How can a small protein grip a site that mixes greasy side chains, charged groups and exposed backbone, spread over strands and loops? That is the problem posed by GldH, a gliding motility lipoprotein from a Bacteroidota bacterium. All structures and outcomes here are computed predictions, and real binding may differ.

The target: MKIKYSLLIFFFTVLLFSNSSCDRNRIYEKNQDVENHVWNKDSVFCFNVEISDTITPCNLYINTRITSQYPKNNLYLFITTHFPYKDKMCDTLACVLADKSGKWYGKGFGDVWSFKIPYKKNVIFPRTGIYTFEIEQAMRTVNLPYVLDVGLRVEKIK

The starting minibinder: MSLFVDLDDDDEKEMEFESEPDEEFLEAIREILRRYFGNFTQKIYRRDDGTYVLKYRKLDDDD

Backbone model:
Amino acid sequence: MKIKYSLLIFFFTVLLFSNSSCDRNRIYEKNQDVENHVWNKDSVFCFNVEISDTITPCNLYINTRITSQYPKNNLYLFITTHFPYKDKMCDTLACVLADKSGKWYGKGFGDVWSFKIPYKKNVIFPRTGIYTFEIEQAMRTVNLPYVLDVGLRVEKIK
Amino acid sequence: MSLFVDLDDDDEKEMEFESEPDEEFLEAIREILRRYFGNFTQKIYRRDDGTYVLKYRKLDDDD
Repeated sequence: MKIKYSLLIFFFTVLLFSNSSCDRNRIYEKNQDVENHVWNKDSVFCFNVEISDTITPCNLYINTRITSQYPKNNLYLFITTHFPYKDKMCDTLACVLADKSGKWYGKGFGDVWSFKIPYKKNVIFPRTGIYTFEIEQAMRTVNLPYVLDVGLRVEKIK
Repeated sequence: MSLFVDLDDDDEKEMEFESEPDEEFLEAIREILRRYFGNFTQKIYRRDDGTYVLKYRKLDDDD
């Protein structure tokens, strides 16, 4: 009887530690599916990030997953950020997904390739409030095929 | 141009505002710069088109 409860308590404790040791620096991470895996030029993915810490430096990443049939070595994105209190900025981000030989830089599982693309490094959010990121594909095509999802990750730096 | 406070200290950075930033916001930026740069320069001015520019740079031993 004692051994059974000790094993259960130990197992429960291990689960708690395992959960708490994953991704402690994540402030925000969300991914959104691309409908029918075709990213239309007019499709905008919106991410609302609530910030309460204006002291700790952060890194911002764009997540995406593609299939190996994705037809280019790169991905261009327009990223519009709406700051609290009405200011906005617009960026073009050039993502390199494969080397010259066509080998994907991302992490593969089966036919799916996952990318965590640096967007902003070592920056401070200057105000508390909600930041809205709008992400759209900036390829010279109306319908960009073989894109499974797109996302935003914000993580703090130590 | 960025509206995030950029802590890379290689060169002069700037923030551009479409309207006058309030003093509380400017002081918050200065507190961030004091914490991470220590010594720094900053200059804010208004352009002819009505936008405001904050320029800042970390000072090192040669400055």

Each step edits the best binder so far, called the template. Edited residues are always the binder's, and target residues are marked as such.

Problem. Binder Phe25, in the helix, rests against target Pro126 and Arg127. Is the predicted effect of Phe25→Leu on affinity positive, negative or null?

Solution. Positive, and the edit enters the template. Leucine keeps both partners and adds target Tyr85, to which the backbone of binder Leu3 now hydrogen-bonds. The smaller side chain probably lets the surfaces settle together.

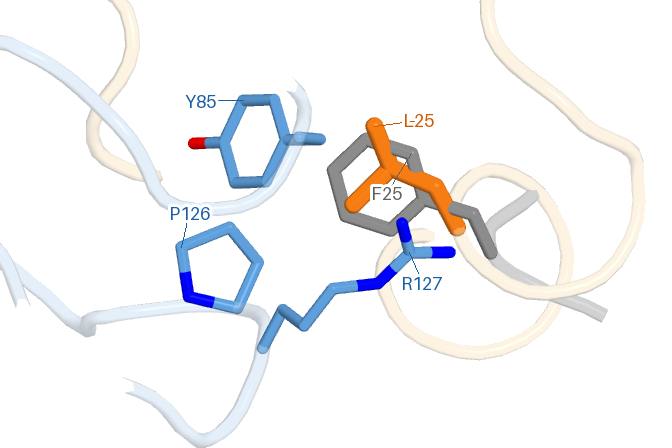
Phe25→Leu beside target Tyr85, Pro126 and Arg127, with the old side chain gray, the new one orange and target residues blue. Here and below, any dashes link polar atoms that lie close in one sampled model; a bond that most other predictions lack is treated as absent in the text.

Problem. Binder loop residue Leu3 touches target Phe83, Asp87 and Lys88. Leu7 touches target Pro57, Asn122 and Ile124, while Glu24 grazes target Arg127. Would a variant with Leu3→Val, Leu7→Met and Glu24→Lys outcompete the template?

Solution. No, it is predicted to lose badly, and it cannot be placed reliably. Reshaping two loop contacts may spoil the fit, and lysine may repel the arginine, but the causes cannot be separated.

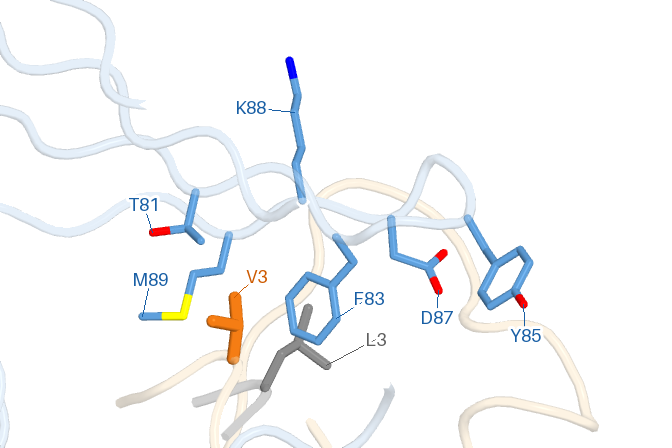
Leu3→Val with target Phe83, Asp87, Lys88 and their neighbors.

Problem. Binder Phe4 nestles among target Phe83, Met89, Lys120, Val123, Phe125, Tyr131 and Phe133. Tyr36, in the helix, hydrogen-bonds to the backbone of target Ile55 and touches target Pro57 and Ile124. Do Phe4→Lys and Tyr36→Phe cost any binding?

Solution. Yes, much predicted binding is lost, and no dependable complex emerges. Lysine brings charge to a largely hydrophobic pocket, and phenylalanine lacks tyrosine's hydroxyl. Either could matter.

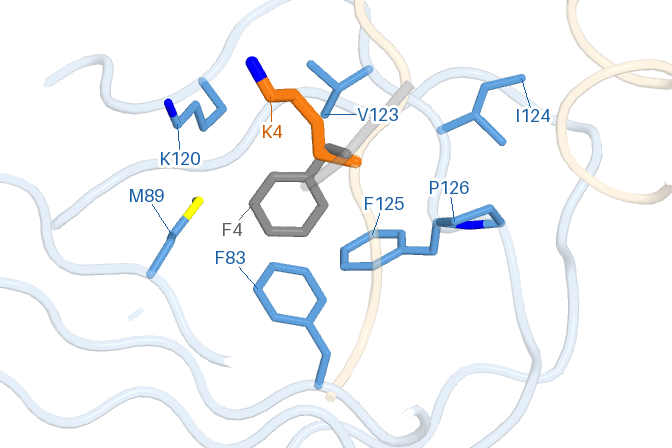
Phe4→Lys, laid onto the template's pose, among target Phe83, Met89, Val123 and Phe125.

Problem. Binder Leu3 and Phe4 both adjoin target Phe83, and Ile29 brushes target Pro126. What effect do Leu3→Tyr, Phe4→Asp and Ile29→Leu have on affinity?

Solution. A strongly negative one is predicted, with the binding mode uncertain. As with lysine, burying a charge where the Phe4 ring sat is the likeliest trouble, though the other edits may contribute.

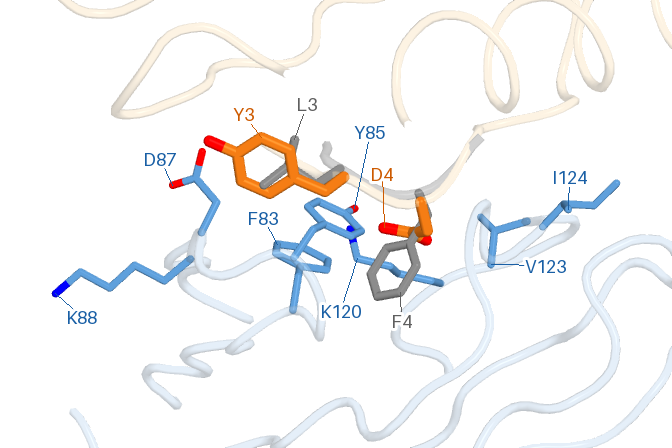
Phe4→Asp and Leu3→Tyr near target Phe83, Tyr85 and Val123.

Problem. Binder Leu3 lies along target Phe83, Asp87 and Lys88. Would Leu3→Met alone outcompete the template?

Solution. No, the model expects it to lose. Methionine keeps the backbone hydrogen bond and adds contact with target Tyr85 and Met89, so the contacts do not explain the loss. Touching more need not mean fitting better.

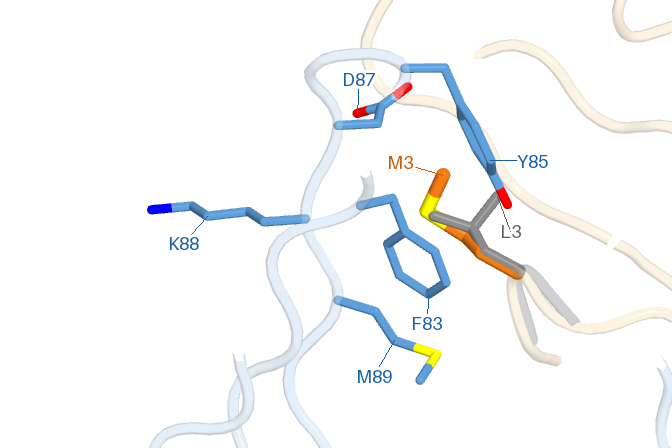
Leu3→Met with target Phe83, Tyr85, Asp87, Lys88 and Met89.

Problem. Binder Ser2 grazes target Met89 and Lys120, next to Leu3 with its side-chain contacts and backbone bond. Do Ser2→Gly and Leu3→Gly cost any binding?

Solution. No, predicted binding improves, and both join the template. Gly3 retains only the backbone bond to target Tyr85, while binder Phe17 gains contact with that tyrosine and Glu18 with target Lys88. Together, the glycines may give the loop room to seat itself.

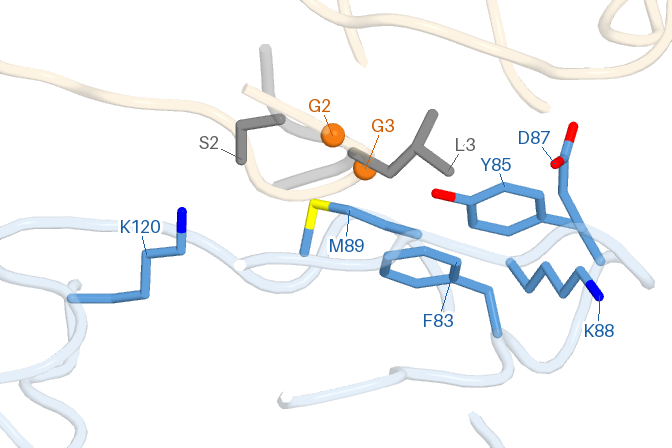
Leu3→Gly and Ser2→Gly near target Phe83, Tyr85, Met89 and Lys120.

Problem. Binder Asp22, in a loop, forms a salt bridge with target Arg127, and Arg35, in the helix, skims target Ile55. How do Asp22→Glu and Arg35→Pro affect affinity?

Solution. Negatively, by prediction. Neither new residue keeps a steady contact, and binder Tyr36 loses its bond to target Ile55. Glutamate may be too long for the bridge, and proline may distort the helix.

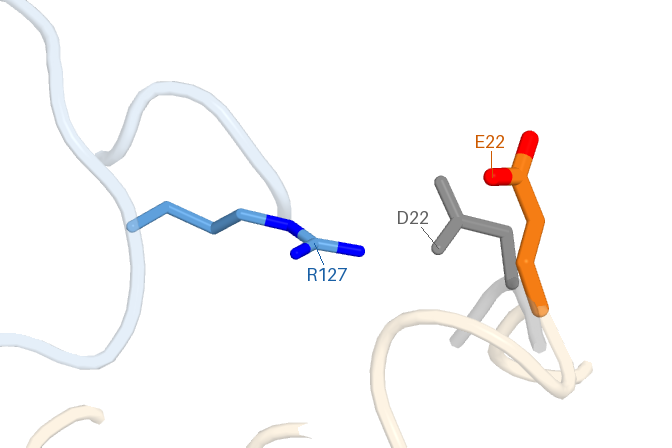
Asp22→Glu beside target Arg127.

Problem. Binder Phe17, on a strand, and Leu25 both touch target Tyr85, while Asp22 pairs with target Arg127. Would a variant with Phe17→Tyr, Asp22→Glu and Leu25→Tyr outcompete the template?

Solution. No, it would be expected to lose. Neither tyrosine holds on to target Tyr85, and the salt bridge disappears again. Like the original phenylalanine, a ring at position 25 may fit less well than leucine, though this step does not isolate it.

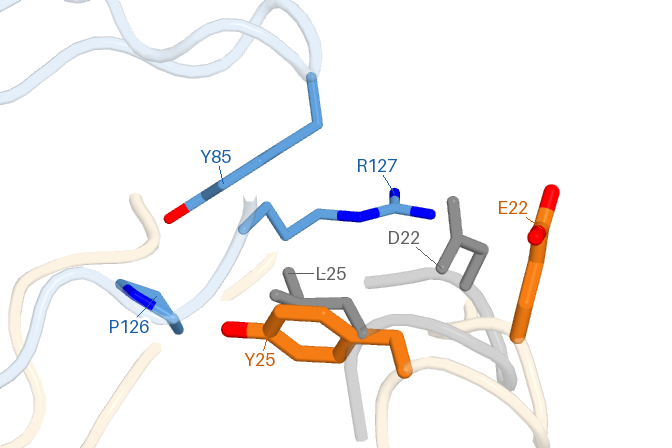
Leu25→Tyr and Asp22→Glu with target Tyr85, Pro126 and Arg127.

Problem. Binder Gly3 bonds to target Tyr85 through its backbone, and Tyr36 engages target Ile55, Pro57 and Ile124. Do Gly3→Leu and Tyr36→Val cost any binding?

Solution. Yes, the predicted loss is large. Leu3 recovers its former contacts, but binder Phe17 leaves target Tyr85, and Val36 only grazes target Ile124. Valine probably cannot replace tyrosine's reach and hydrogen bond, although undoing the glycine may also hurt.

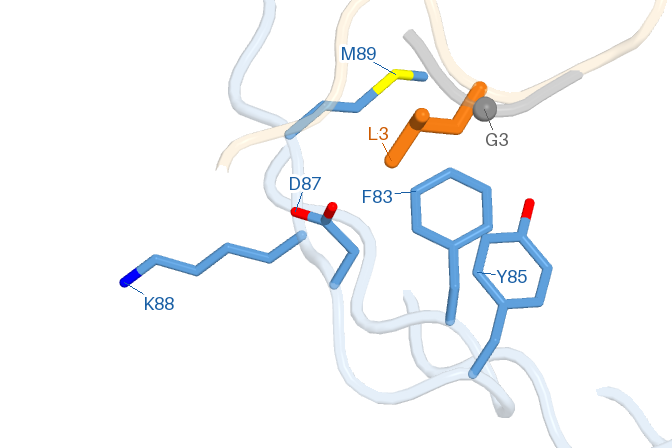
Gly3→Leu with target Phe83, Tyr85, Asp87, Lys88 and Met89.

Problem. Binder Met1, at the chain's tip, brushes target Met89, Asp91 and Lys120. Is the effect of Met1→Gln positive, negative or null?

Solution. Essentially null in the prediction, so the template stands. Glutamine makes similarly faint contacts, suggesting that this side chain contributes little.

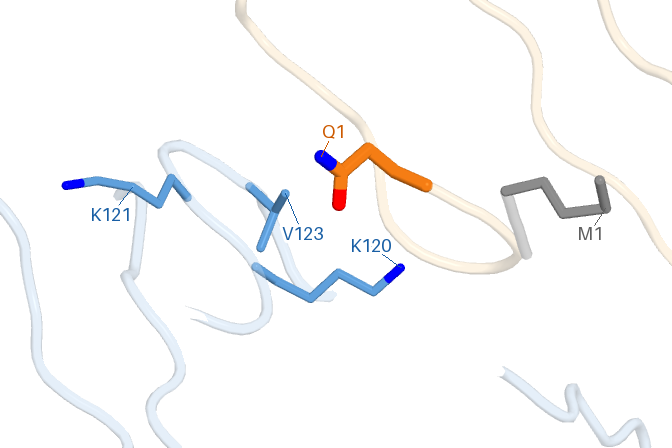
Met1→Gln near target Lys120, Lys121 and Val123.

Problem. Binder Asp8, in the opening loop, lightly meets target Asn122. Would Asp8→Asn outcompete the template?

Solution. Plausibly not; they are predicted to be evenly matched, and the edit is left out. Asparagine hydrogen-bonds to the backbone of target Lys121, but an exposed bond may merely replace one with water.

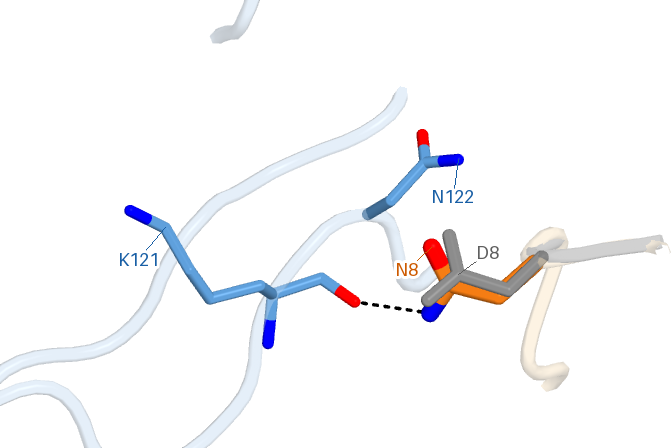
Asp8→Asn beside target Lys121 and Asn122.

Problem. Binder Ala28, in the helix, just reaches target Pro126, and Asp8 still grazes target Asn122. Do Ala28→Gln and Asp8→Asn together cost any binding?

Solution. No, they gain predicted binding, and both are carried forward. Gln28 lies against target Pro126 and hydrogen-bonds to the side chain and backbone of target Thr54. Since Asp8→Asn alone changes little, the gain probably comes from glutamine's length and amide.

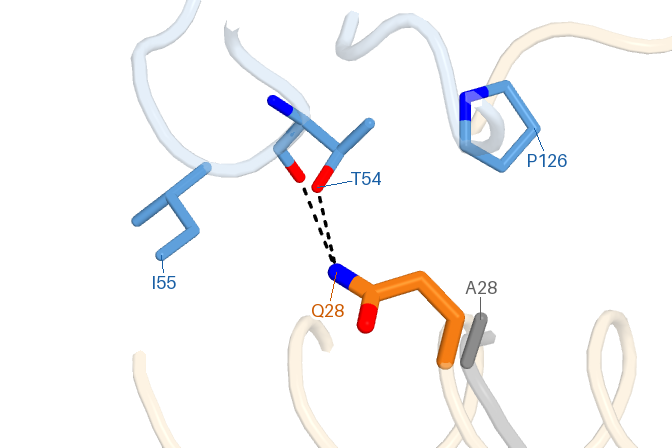
Ala28→Gln with target Thr54, Ile55 and Pro126.

Problem. Binder Leu7 sits against target Pro57 and Ile124 and pairs its backbone with target Asn122. Asp22 bridges to target Arg127. What effect do Leu7→Lys and Asp22→Glu have on affinity?

Solution. The prediction is sharply negative, with no trustworthy placement. Earlier Glu22 variants still dock, so suspicion falls on putting lysine's charge on a hydrophobic patch.

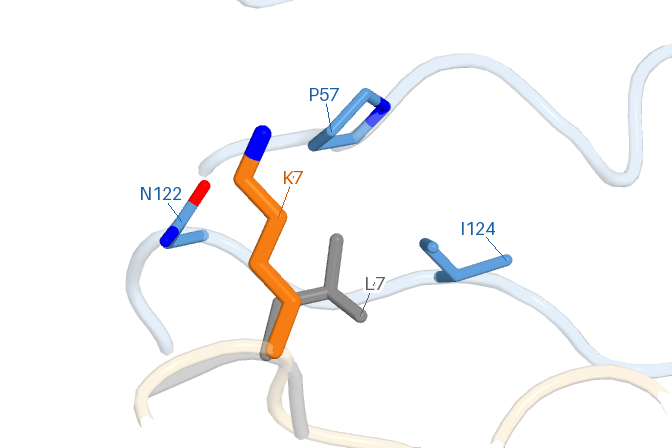
Leu7→Lys with target Pro57, Asn122 and Ile124.

Problem. Binder Phe17 leans on target Tyr85, and Ile32, in the helix, covers target Ile124 and Pro126. Would a variant with Phe17→Tyr and Ile32→Met outcompete the template?

Solution. No, the model favors the template. Tyr17 keeps its partner and adds target Asp87, while Met32 trades target Pro126 for Ile55. Binder Val5 also leaves that proline, so looser packing there may be responsible, though neither edit is tested alone.

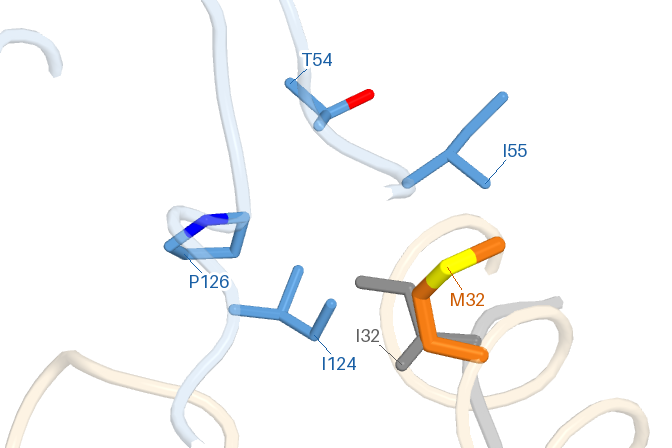
Ile32→Met with target Thr54, Ile55, Ile124 and Pro126.

Problem. Binder Glu18, in a loop, touches target Lys88 and bonds through its backbone to target Asp87, whose like charge is close by. Glu27 and Gln42 make no lasting target contact. Do Glu18→Ser, Glu27→Gln and Gln42→Ala cost any binding?

Solution. No, predicted binding rises, and all three enter the template. Ser18 keeps the backbone bond and adds a side-chain hydrogen bond to the aspartate, while the other two stay off the interface. Trading repulsion for a bond is a plausible cause, but it is not isolated.

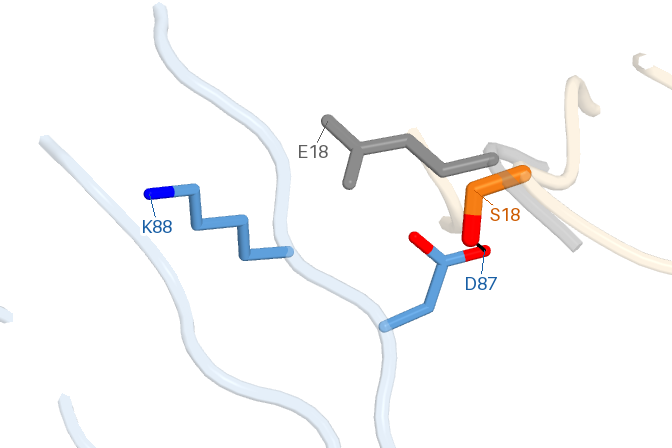
Glu18→Ser beside target Asp87 and Lys88.

Problem. Binder Val5 pairs its backbone with target Ile124 and touches target Pro126, while Phe17 meets target Tyr85. How do Val5→Met and Phe17→Leu affect affinity?

Solution. Very negatively in the model, which finds no convincing arrangement. Branched valine favors the extended shape that backbone pairing needs, and leucine lacks a ring to lay against tyrosine. Either loss could be responsible.

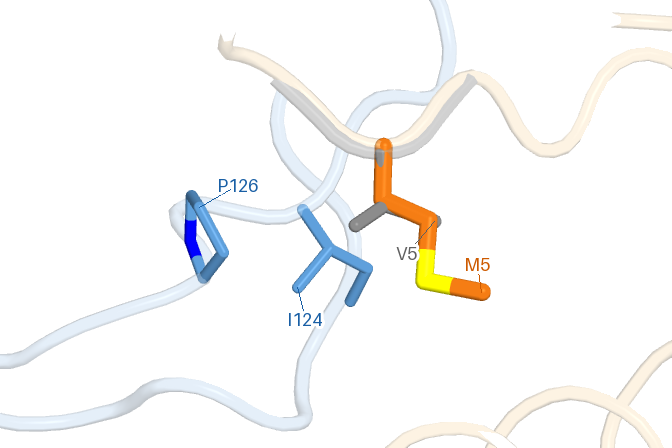
Val5→Met with target Ile124 and Pro126.

Problem. Binder Glu16, on a strand, skims target Asp87, and Asp22 holds target Arg127. Would a variant with Glu16→Asp and Asp22→Asn outcompete the template?

Solution. No, it is predicted to fall behind. Asp16 remains marginal, neutral Asn22 cannot form the salt bridge, and binder Gln28 loses contact with target Pro126 and the backbone of target Thr54. The bridge may help position the helix.

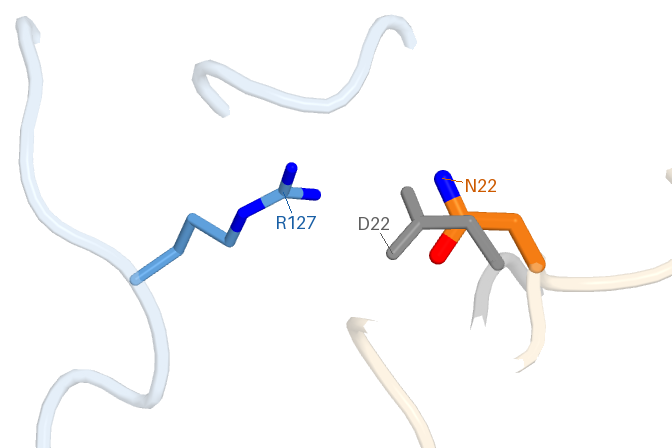
Asp22→Asn beside target Arg127.

Problem. Binder Met15 brushes target Tyr85 and Pro126, Glu24 grazes target Arg127, and Arg35 lies against target Ile55. Do Met15→Gln, Glu24→Leu and Arg35→Leu cost any binding?

Solution. Yes, predicted binding drops. Gln15 and Leu35 have no steady partner, and Leu24 only skims the arginine. Lost peripheral contacts and the removal of an acid near a positive charge may add up.

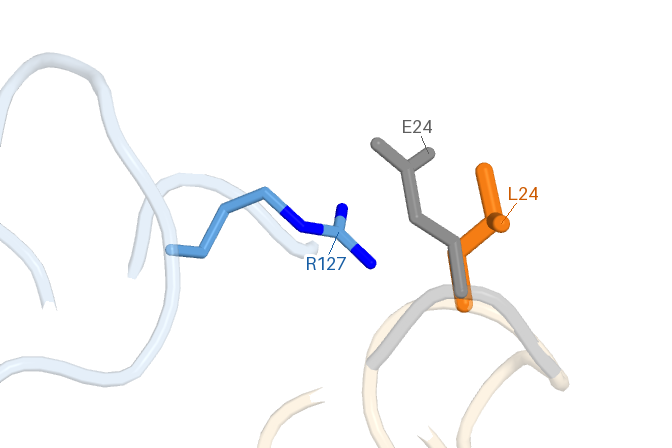
Glu24→Leu beside target Arg127.

Problem. Binder Val5 runs alongside target Ile124 and Pro126, and Gln28 hydrogen-bonds to target Thr54. Is the effect of Val5→Ser and Gln28→Glu positive, negative or null?

Solution. Strongly negative by prediction, and the complex cannot be modelled with confidence. Serine gives up valine's greasy branch, and charged glutamate cannot donate hydrogen bonds as glutamine does. Both may contribute.

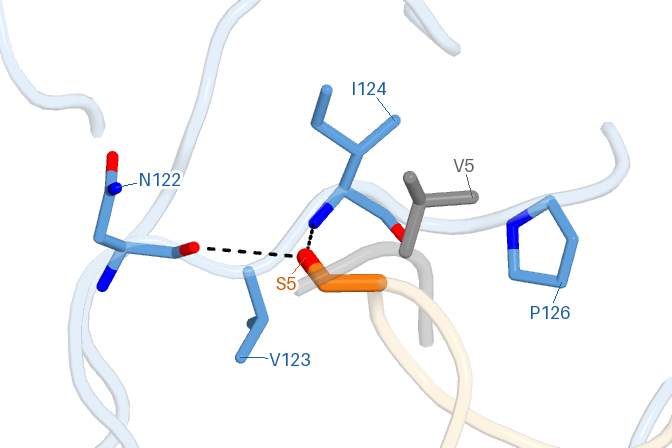
Val5→Ser with target Asn122, Val123, Ile124 and Pro126.

The best design overall is the template carrying Ser2→Gly, Leu3→Gly, Asp8→Asn, Glu18→Ser, Phe25→Leu, Glu27→Gln, Ala28→Gln and Gln42→Ala. It is predicted to bind far better than the start, with a confidently modelled interface.

Its sequence: MGGFVDLNDDDEKEMEFSSEPDEELLQQIREILRRYFGNFTAKIYRRDDGTYVLKYRKLDDDD

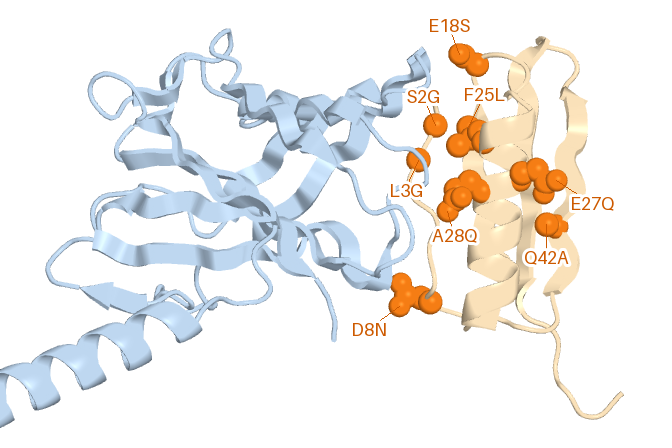
The whole final complex, with the target pale blue, the binder pale orange and side chains that differ from the start as orange spheres.

What, then, does GldH want from a binder? The predictions favor an extended loop that sets Phe4 in the hydrophobic pocket around target Phe83, Val123 and Phe125. Nonpolar Val5 and Leu7 follow, pairing their backbones with target Ile124 and Asn122, and glycines suit positions 2 and 3. On the helix, they favor compact hydrophobes, Leu25 and Ile32, around target Pro126, an amide at 28 for target Thr54, and Tyr36 reaching the backbone of target Ile55. Around these, they favor Phe17 against target Tyr85, a small hydrogen-bond donor at 18 for target Asp87, and a short acid at 22 for target Arg127.

They argue against charge at binder positions 4 and 7, bulk at 3, a ring at 25, an acid facing target Asp87, proline within the helix, and giving up Val5 or Tyr36. Most of these preferences rest on combined edits, so they are less certain than the single-edit results for leucine at 25 and against methionine at 3.